Q: The target is a DUF2267 domain-containing protein from Sphingomonadales, with this sequence: MVGNRSRTYRLHLSSEGTDLFLACHYRLARIARSFIPYGATLSVALLLMGSVDTDELVAELTMPSLKKLVGNEEHYVGASAQLKPFAGAILERIAASDHIDARPTVAKLHVAAIAIMAASEDRALARAFQRLSGAFQQG

The starting binder, an 87-residue minibinder, reads: MSFIDDLRFMMEMELSEVIDELKSGKISPEEAIETFQQFLAFLEAAFLNYIEDVPDEEKEEEKEEFKKMVEEYLKKLEEFLKEQEEQ

Structure prediction before any mutation:
Amino acid sequence: MVGNRSRTYRLHLSSEGTDLFLACHYRLARIARSFIPYGATLSVALLLMGSVDTDELVAELTMPSLKKLVGNEEHYVGASAQLKPFAGAILERIAASDHIDARPTVAKLHVAAIAIMAASEDRALARAFQRLSGAFQQG
Amino acid sequence: MSFIDDLRFMMEMELSEVIDELKSGKISPEEAIETFQQFLAFLEAAFLNYIEDVPDEEKEEEKEEFKKMVEEYLKKLEEFLKEQEEQ
């Protein structure tokens, strides 16, 4: 089956951001009962962010606490190539909002997604993980 | 405004991107359909996650609205491809 290509995604995280990502990954791996790729964690984070309306996303992106999660640690994770246009569409939705002064960077988008995932309950993580498995298979 | 409007914005952006790639010759008609359908599958996953928190009495209306929107955008792509073949 063609169309299920993989792509590498680069994260720019502080030490605190990396710790938060790993905590989210641990929670998701426990839910899945398996060793999952790190890209699955980014995918769940972005899906959860994409399930939030624009006004709430703008509020999340303006929180001062997000600056603590962005940093100079570069990490690379592999995930579906389709995650890129999905994340890009979320970014464009935010950028078109009248309530934001500057277009967010992809790095800031990633940490906002991680923060949303960290604040989500395990049931929401399980649900998002299941939905993503279906999306990848339907490709 | 509404989450459905947010998803419509995302569908519009991706359709525009796919059409631009078709016009520039970067992708084939078959690749365009596949790419757009895969994007819609991600949007469906996001919608299904969102709908879990919608009050039960509103769920069927929202699901119907989403389904109609997906059909609308698939039709737009198909109509564009038909027009390109006629030229």
């Amino acid at each position: 089956m063609v169309g299920n290509r993989s792509r590498t995604y680069r994260l720019h995280l502080s030490s605190e951001g990396t710790d938060l990502f790993l905590a989210c990954h641990y929670r998701l791996a426990r839910i899945a009962r398996s060793f999952i790729p790190y890209g699955a964690t980014l995918s769940v984070a972005l899906l959860l962010m994409g399930s939030v309306d624009t006004d709430e996303l703008v509020a999340e992106l303006t929180m001062p606490s997000l600056k603590k999660l962005v940093g100079n640690e570069e990490h690379y994770v592999g995930a579906s190539a389709q995650l890129k246009p999905f994340a890009g569409a979320i970014l464009e939705r935010i950028a078109a909002s009248d309530h934001i002064d500057a277009r967010p960077t992809v790095a800031k988008l990633h940490v906002a997604a991680i923060a949303i995932m960290a604040a989500s309950e395990d049931r929401a993580l399980a649900r998002a993980f299941q939905r993503l498995s279906g999306a990848f298979q339907q490709g | 405004m509404s989450f459905i409007d947010d998803l419509r914005f995302m569908m519009e952006m991706e359709l525009s991107e796919v059409i631009d790639e078709l016009k520039s010759g970067k992708i084939s008609p078959e690749e365009a359909i596949e790419t757009f359908q895969q994007f819609l599958a991600f949007l469906e996953a996001a919608f299904l996650n969102y709908i879990e928190d919608v009050p039960d009495e509103e769920k069927e209306e929202e699901k119907e609205e989403f389904k109609k929107m997906v059909e609308e955008y698939l039709k737009k792509l198909e109509e564009f491809l038909k027009e390109q073949e006629e030229q």

Where do they meet?

A: The binder's first two helices cover a mostly helical site. The target offers nonpolar Leu47, Phe86, Ala89 and Phe136, polar Ser51, Thr54 and Gln82, and charged Arg93, Arg127 and Arg131. None of these binders has been made or tested; structures and binding effects alike are predictions.

Q: What comes of mutating the binder's methionine 10 to valine, methionine 13 to tyrosine and tyrosine 50 to serine?

A: The variant underperforms badly in silico. In helix 1, Met10 reaches target Phe86, Ala89, Ile90 and Arg93, while the shorter valine keeps only Ala89. Tyr13 and Ser50 add a little packing. Lost reach is a plausible cause, though the mutations aren't separated.

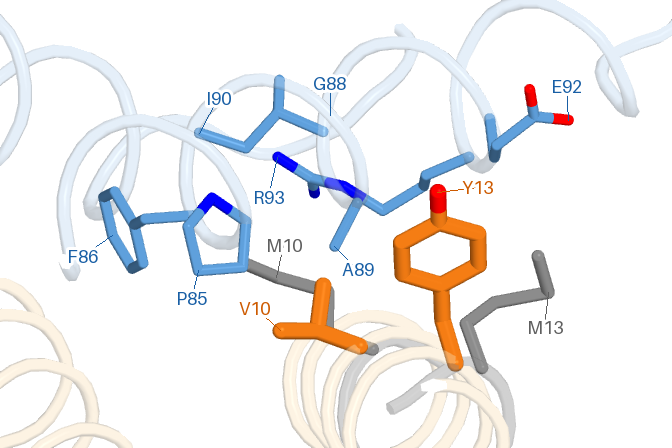
Methionine 10 to valine and methionine 13 to tyrosine near target Phe86, Ala89 and Glu92, with old side chains gray, new ones orange and target residues blue. These views use one predicted model apiece and draw its polar contacts as dashes; the text counts only contacts that most of the models share.

Q: And phenylalanine 42 to leucine?

A: The modelled interaction gets stronger, making this the working design. This helix 2 position keeps target Gln82, Phe86 and Phe136 but gives up Leu83 and Leu132. The contacts alone don't explain the gain; perhaps a smaller hydrophobic group fits more comfortably.

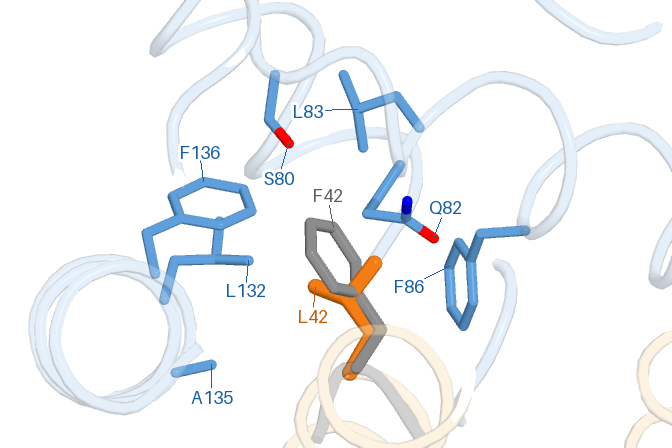
Phenylalanine 42 to leucine near target Gln82, Phe86 and Phe136.

Q: What about glutamate 14 to aspartate, phenylalanine 39 to glutamate and glutamate 52 to alanine?

A: Together they underperform severely in silico, and the binder has no reliable placement. Phe39 had covered target Pro85, Phe86 and Ala89, an unwelcoming surface for a charge. Alanine also cannot replace Glu52's salt bridge to target Arg131. Either could matter, whereas Glu14 only grazed the target.

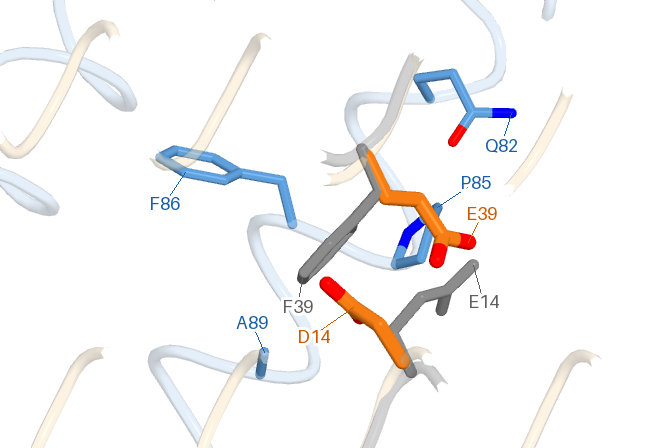
Phenylalanine 39 to glutamate and glutamate 14 to aspartate, overlaid on the earlier design's pose, near target Pro85 and Phe86.

Q: Phenylalanine 9 to leucine, leucine 42 to proline and asparagine 49 to aspartate?

A: This step weakens the modelled interaction. Asp49 forms salt bridges with target Arg127 and Arg131, but Leu9 loses target Glu92 and Ala96, and Pro42 loses target Gln82. Proline may also distort helix 2.

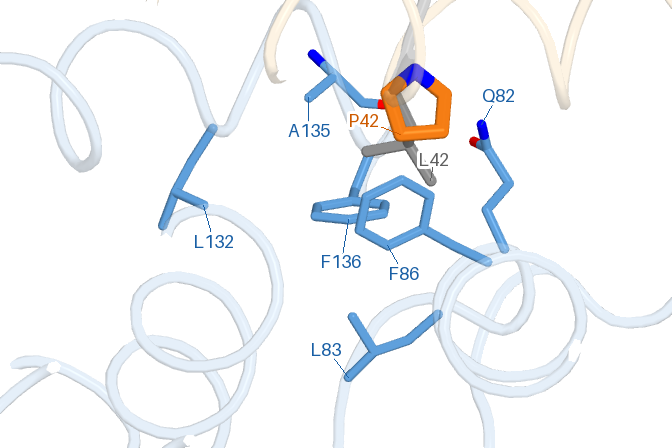
Leucine 42 to proline near target Gln82, Phe86 and Phe136.

Q: How does leucine 43 to proline fare alone?

A: It underperforms by a wide margin in silico. Leu43 rests against target Phe86; with proline, no dependable complex emerges. Lacking a backbone NH, proline probably disrupts the helix carrying much of the interface.

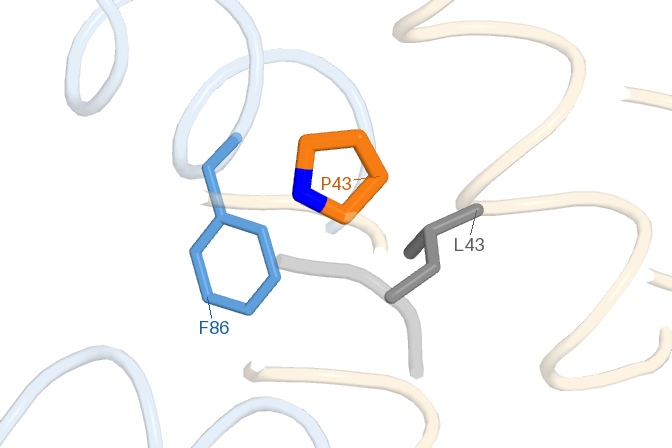
Leucine 43 to proline beside target Phe86.

Q: What of alanine 45 to isoleucine, asparagine 49 to leucine and tyrosine 50 to histidine?

A: The trio outperforms in silico and joins Leu42 in the working design. Ile45 puts a larger nonpolar group against target Leu47 and Arg131. Position 49 trades a hydrogen bond to target Arg131 for packing on target Leu47, Arg127 and Ala128. His50 hydrogen-bonds to the backbone of target Ser51, which tyrosine only brushed. Better hydrophobic coverage and that bond may both help, but no mutation can be singled out.

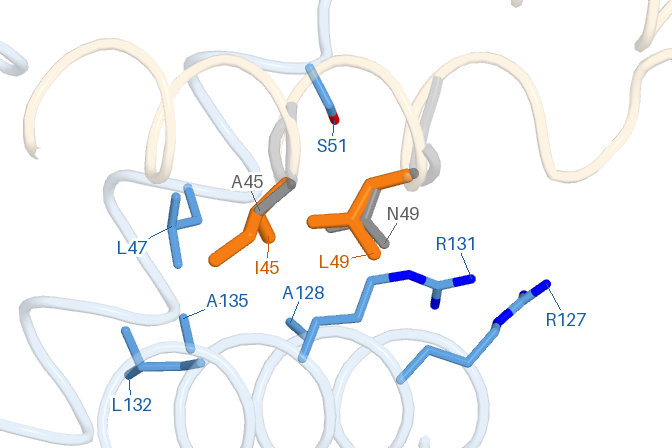
Asparagine 49 to leucine and alanine 45 to isoleucine near target Leu47, Arg127, Ala128 and Arg131.

Q: And leucine 43 to valine?

A: The modelled interaction is essentially unchanged, so leucine stays. Valine still meets target Phe86, suggesting that proline's trouble lay in the backbone more than in its size.

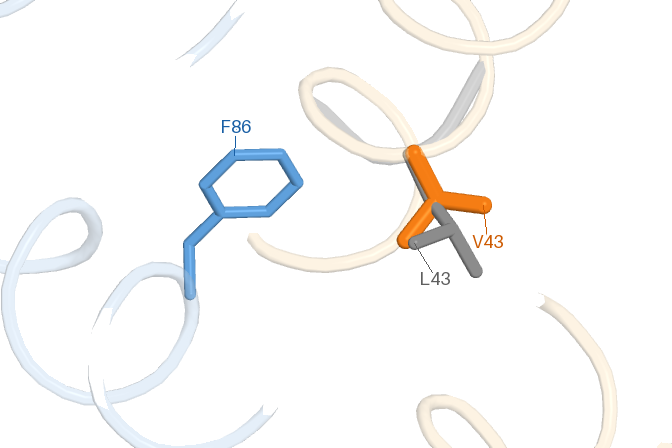
Leucine 43 to valine beside target Phe86.

Q: Methionine 13 to valine, isoleucine 45 to leucine and alanine 46 to valine?

A: The combination underperforms in silico. Each new residue touches more of the target, yet His50 loses its bond to target Ser51, and Leu42 leaves target Leu47. Extra bulk at 46, against target Gly50 and Phe86, might nudge the helix away.

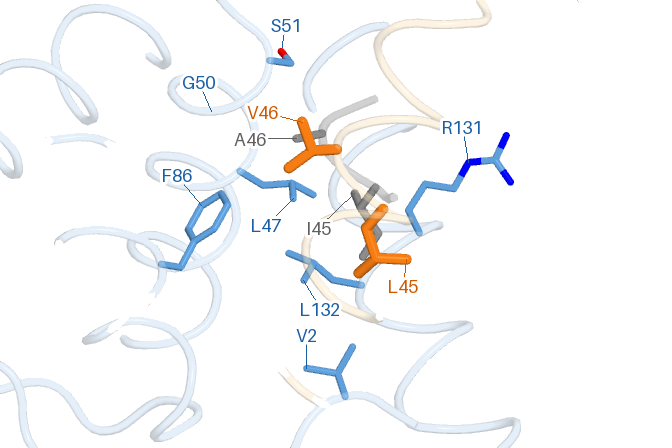
Isoleucine 45 to leucine and alanine 46 to valine near target Leu47, Gly50 and Phe86.

Q: What happens with aspartate 6 to glutamate, glutamate 34 to proline and glutamine 38 to asparagine?

A: The modelled interaction holds about level, and none is adopted. Glu6 retains the hydrogen bonds to target Thr54 and adds a salt bridge with target Arg93. Asn38 preserves a bond to the backbone of target Gly3, and Pro34 sits at the interface's edge, against target Val2.

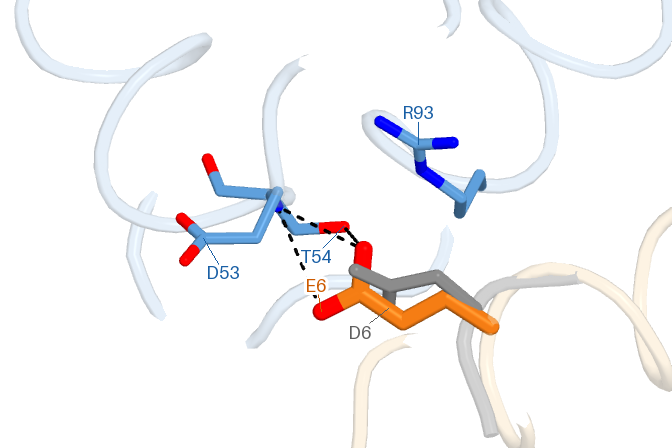
Aspartate 6 to glutamate near target Asp53, Thr54 and Arg93.

Q: Glutamine 38 to glutamate?

A: It performs comparably in silico, so glutamine remains. Both bond to target Gly3 and lie against target Gln82; the charge seems to matter little.

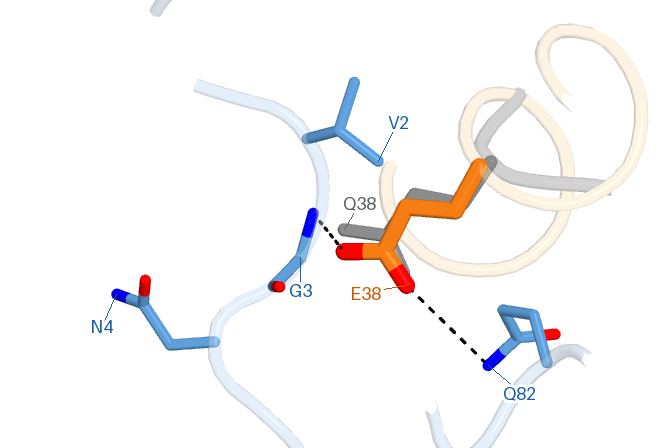
Glutamine 38 to glutamate near target Gly3 and Gln82.

Q: How about aspartate 6 to glycine, phenylalanine 9 to leucine and glutamine 38 to serine?

A: The modelled interaction hardly shifts, and the working design stands. Gly6 loses the bonds to target Thr54, Leu9 only skims the target, and Ser38 still bonds to target Gly3. The lost contacts may be dispensable, or offset as Met13 gains target Gly88 and Ala89 and Thr35 bonds to target Arg5.

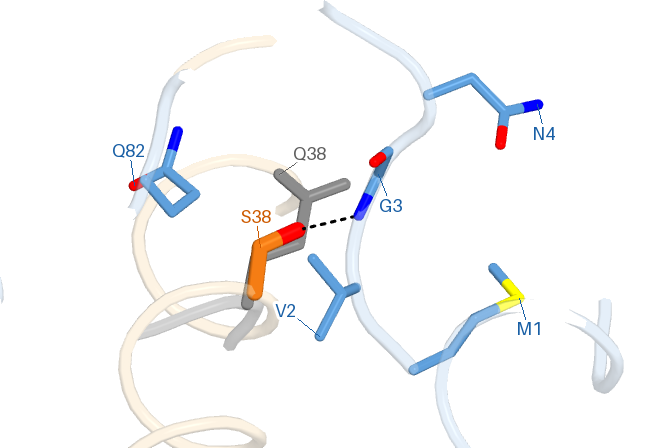
Glutamine 38 to serine near target Val2, Gly3 and Gln82.

Q: Phenylalanine 9 to glycine, isoleucine 45 to alanine and leucine 48 to proline?

A: These make the modelled interaction much weaker. Gly9 has no stable contact. Ala45 and Pro48 keep their partners, but Ala46 comes away from target Gly50 and Phe86. Glycine and proline may destabilize their helices, and alanine covers less surface.

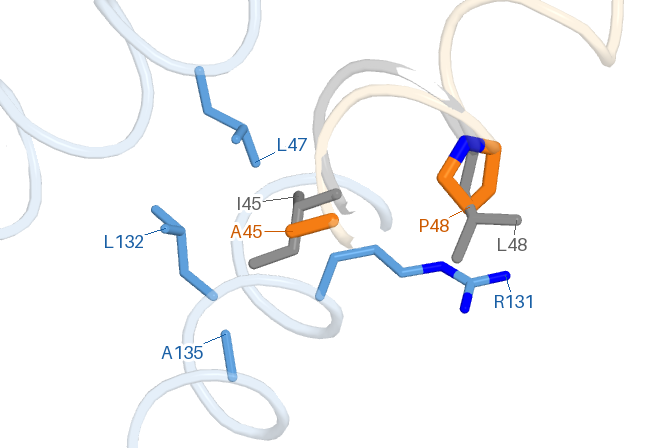
Isoleucine 45 to alanine and leucine 48 to proline near target Leu47 and Arg131.

Q: Aspartate 6 to asparagine, glutamate 34 to lysine and leucine 49 to lysine?

A: In silico, this set underperforms heavily. Lys49 leaves target Leu47, Arg127 and Ala128 for target Leu48 and Ser51. Asn6 loses one bond to target Thr54, and Lys34 finds no steady partner. All three make the binder more positive, which probably suits this arginine-rich site poorly.

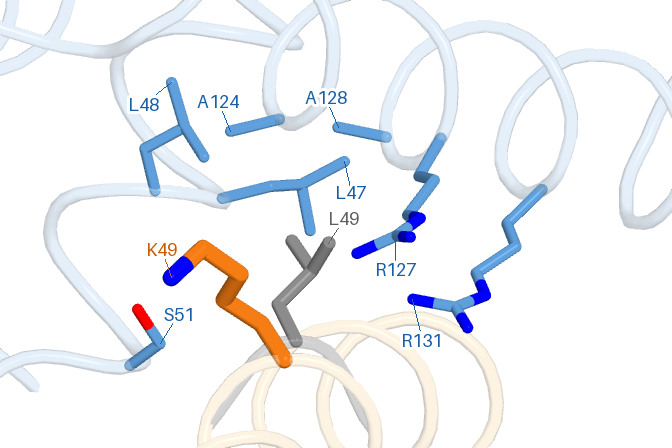
Leucine 49 to lysine near target Leu47, Ser51 and Arg127.

Q: What about isoleucine 45 to tryptophan, leucine 49 to methionine and histidine 50 to serine?

A: The modelled interaction gets far weaker. Trp45 adds target Ala135 and Met49 spreads to target Leu48 and Ser51, but Ser50 lacks histidine's hydrogen bond, and Ala46 loses target Gly50 and Phe86. The large ring may prop the helix off the surface.

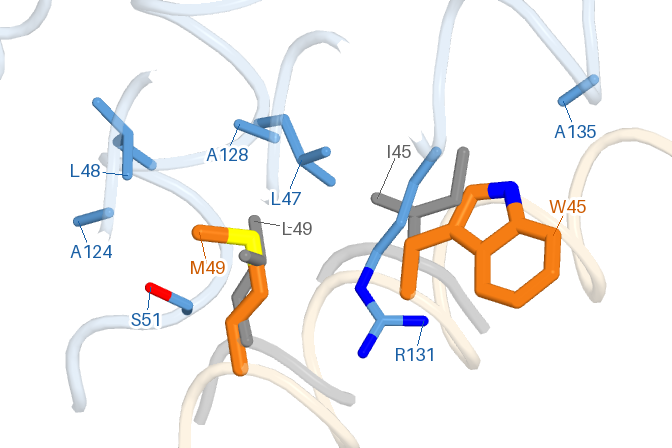
Leucine 49 to methionine and isoleucine 45 to tryptophan near target Leu47, Ala128 and Arg131.

Q: And methionine 10 to isoleucine?

A: It underperforms in silico. Like valine, isoleucine keeps only target Ala89, and Phe39 again loses that same residue. This lone mutation suggests the position needs a long, flexible side chain, beyond simply a hydrophobic one.

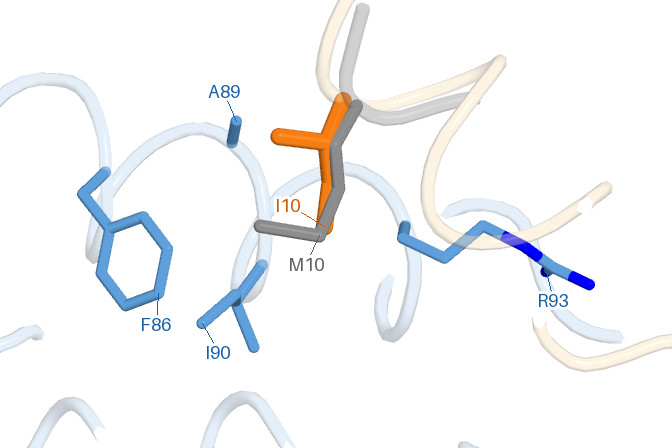
Methionine 10 to isoleucine near target Phe86, Ala89, Ile90 and Arg93.

Q: Glutamate 12 to aspartate?

A: The modelled interaction stays much the same, and glutamate is kept. Neither residue makes lasting contact with the target.

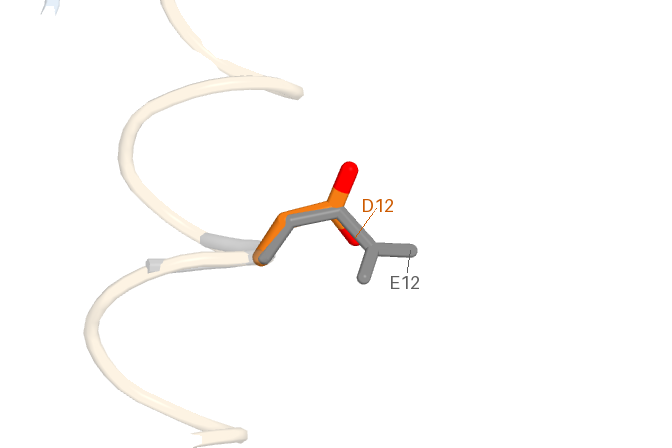
Glutamate 12 to aspartate, with no target residue close enough to draw.

Q: Which design comes out best?

A: The one with Leu42, Ile45, Leu49 and His50, which far outperforms the start in silico and has a confidently predicted interface: MSFIDDLRFMMEMELSEVIDELKSGKISPEEAIETFQQFLALLEIAFLLHIEDVPDEEKEEEKEEFKKMVEEYLKKLEEFLKEQEEQ

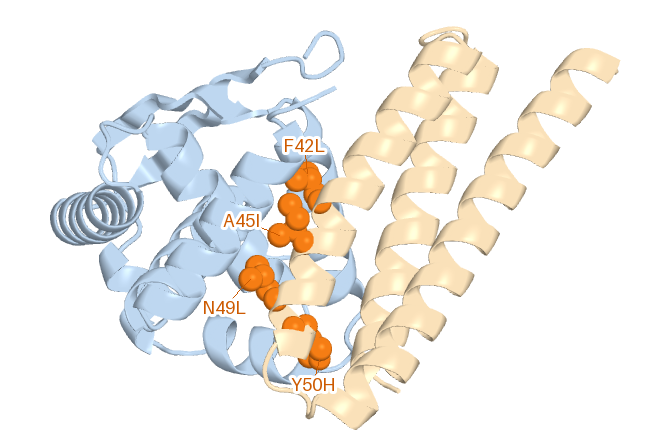
The whole final complex, with the target pale blue, the binder pale orange and side chains that differ from the start as orange spheres.

Q: What does this target want from a binder?

A: The predictions favor a hydrophobic core around target Phe86: long methionine at binder position 10, leucine over phenylalanine at 42, and leucine or valine at 43. Phe39 and small Ala46 also sit there, though neither is mutated alone. Toward target Leu47 and Ser51, they favor Ile45, Leu49 and His50 as a group, with acidic Glu52 facing target Arg127 and Arg131. Binder positions 6, 12 and 38 look tolerant.

They disfavor proline in the contacting stretch of helix 2 and shorter, branched residues at 10. Judging only from combined mutations, also avoid charge at 39, lysine at 49 and extra bulk at 45 or 46.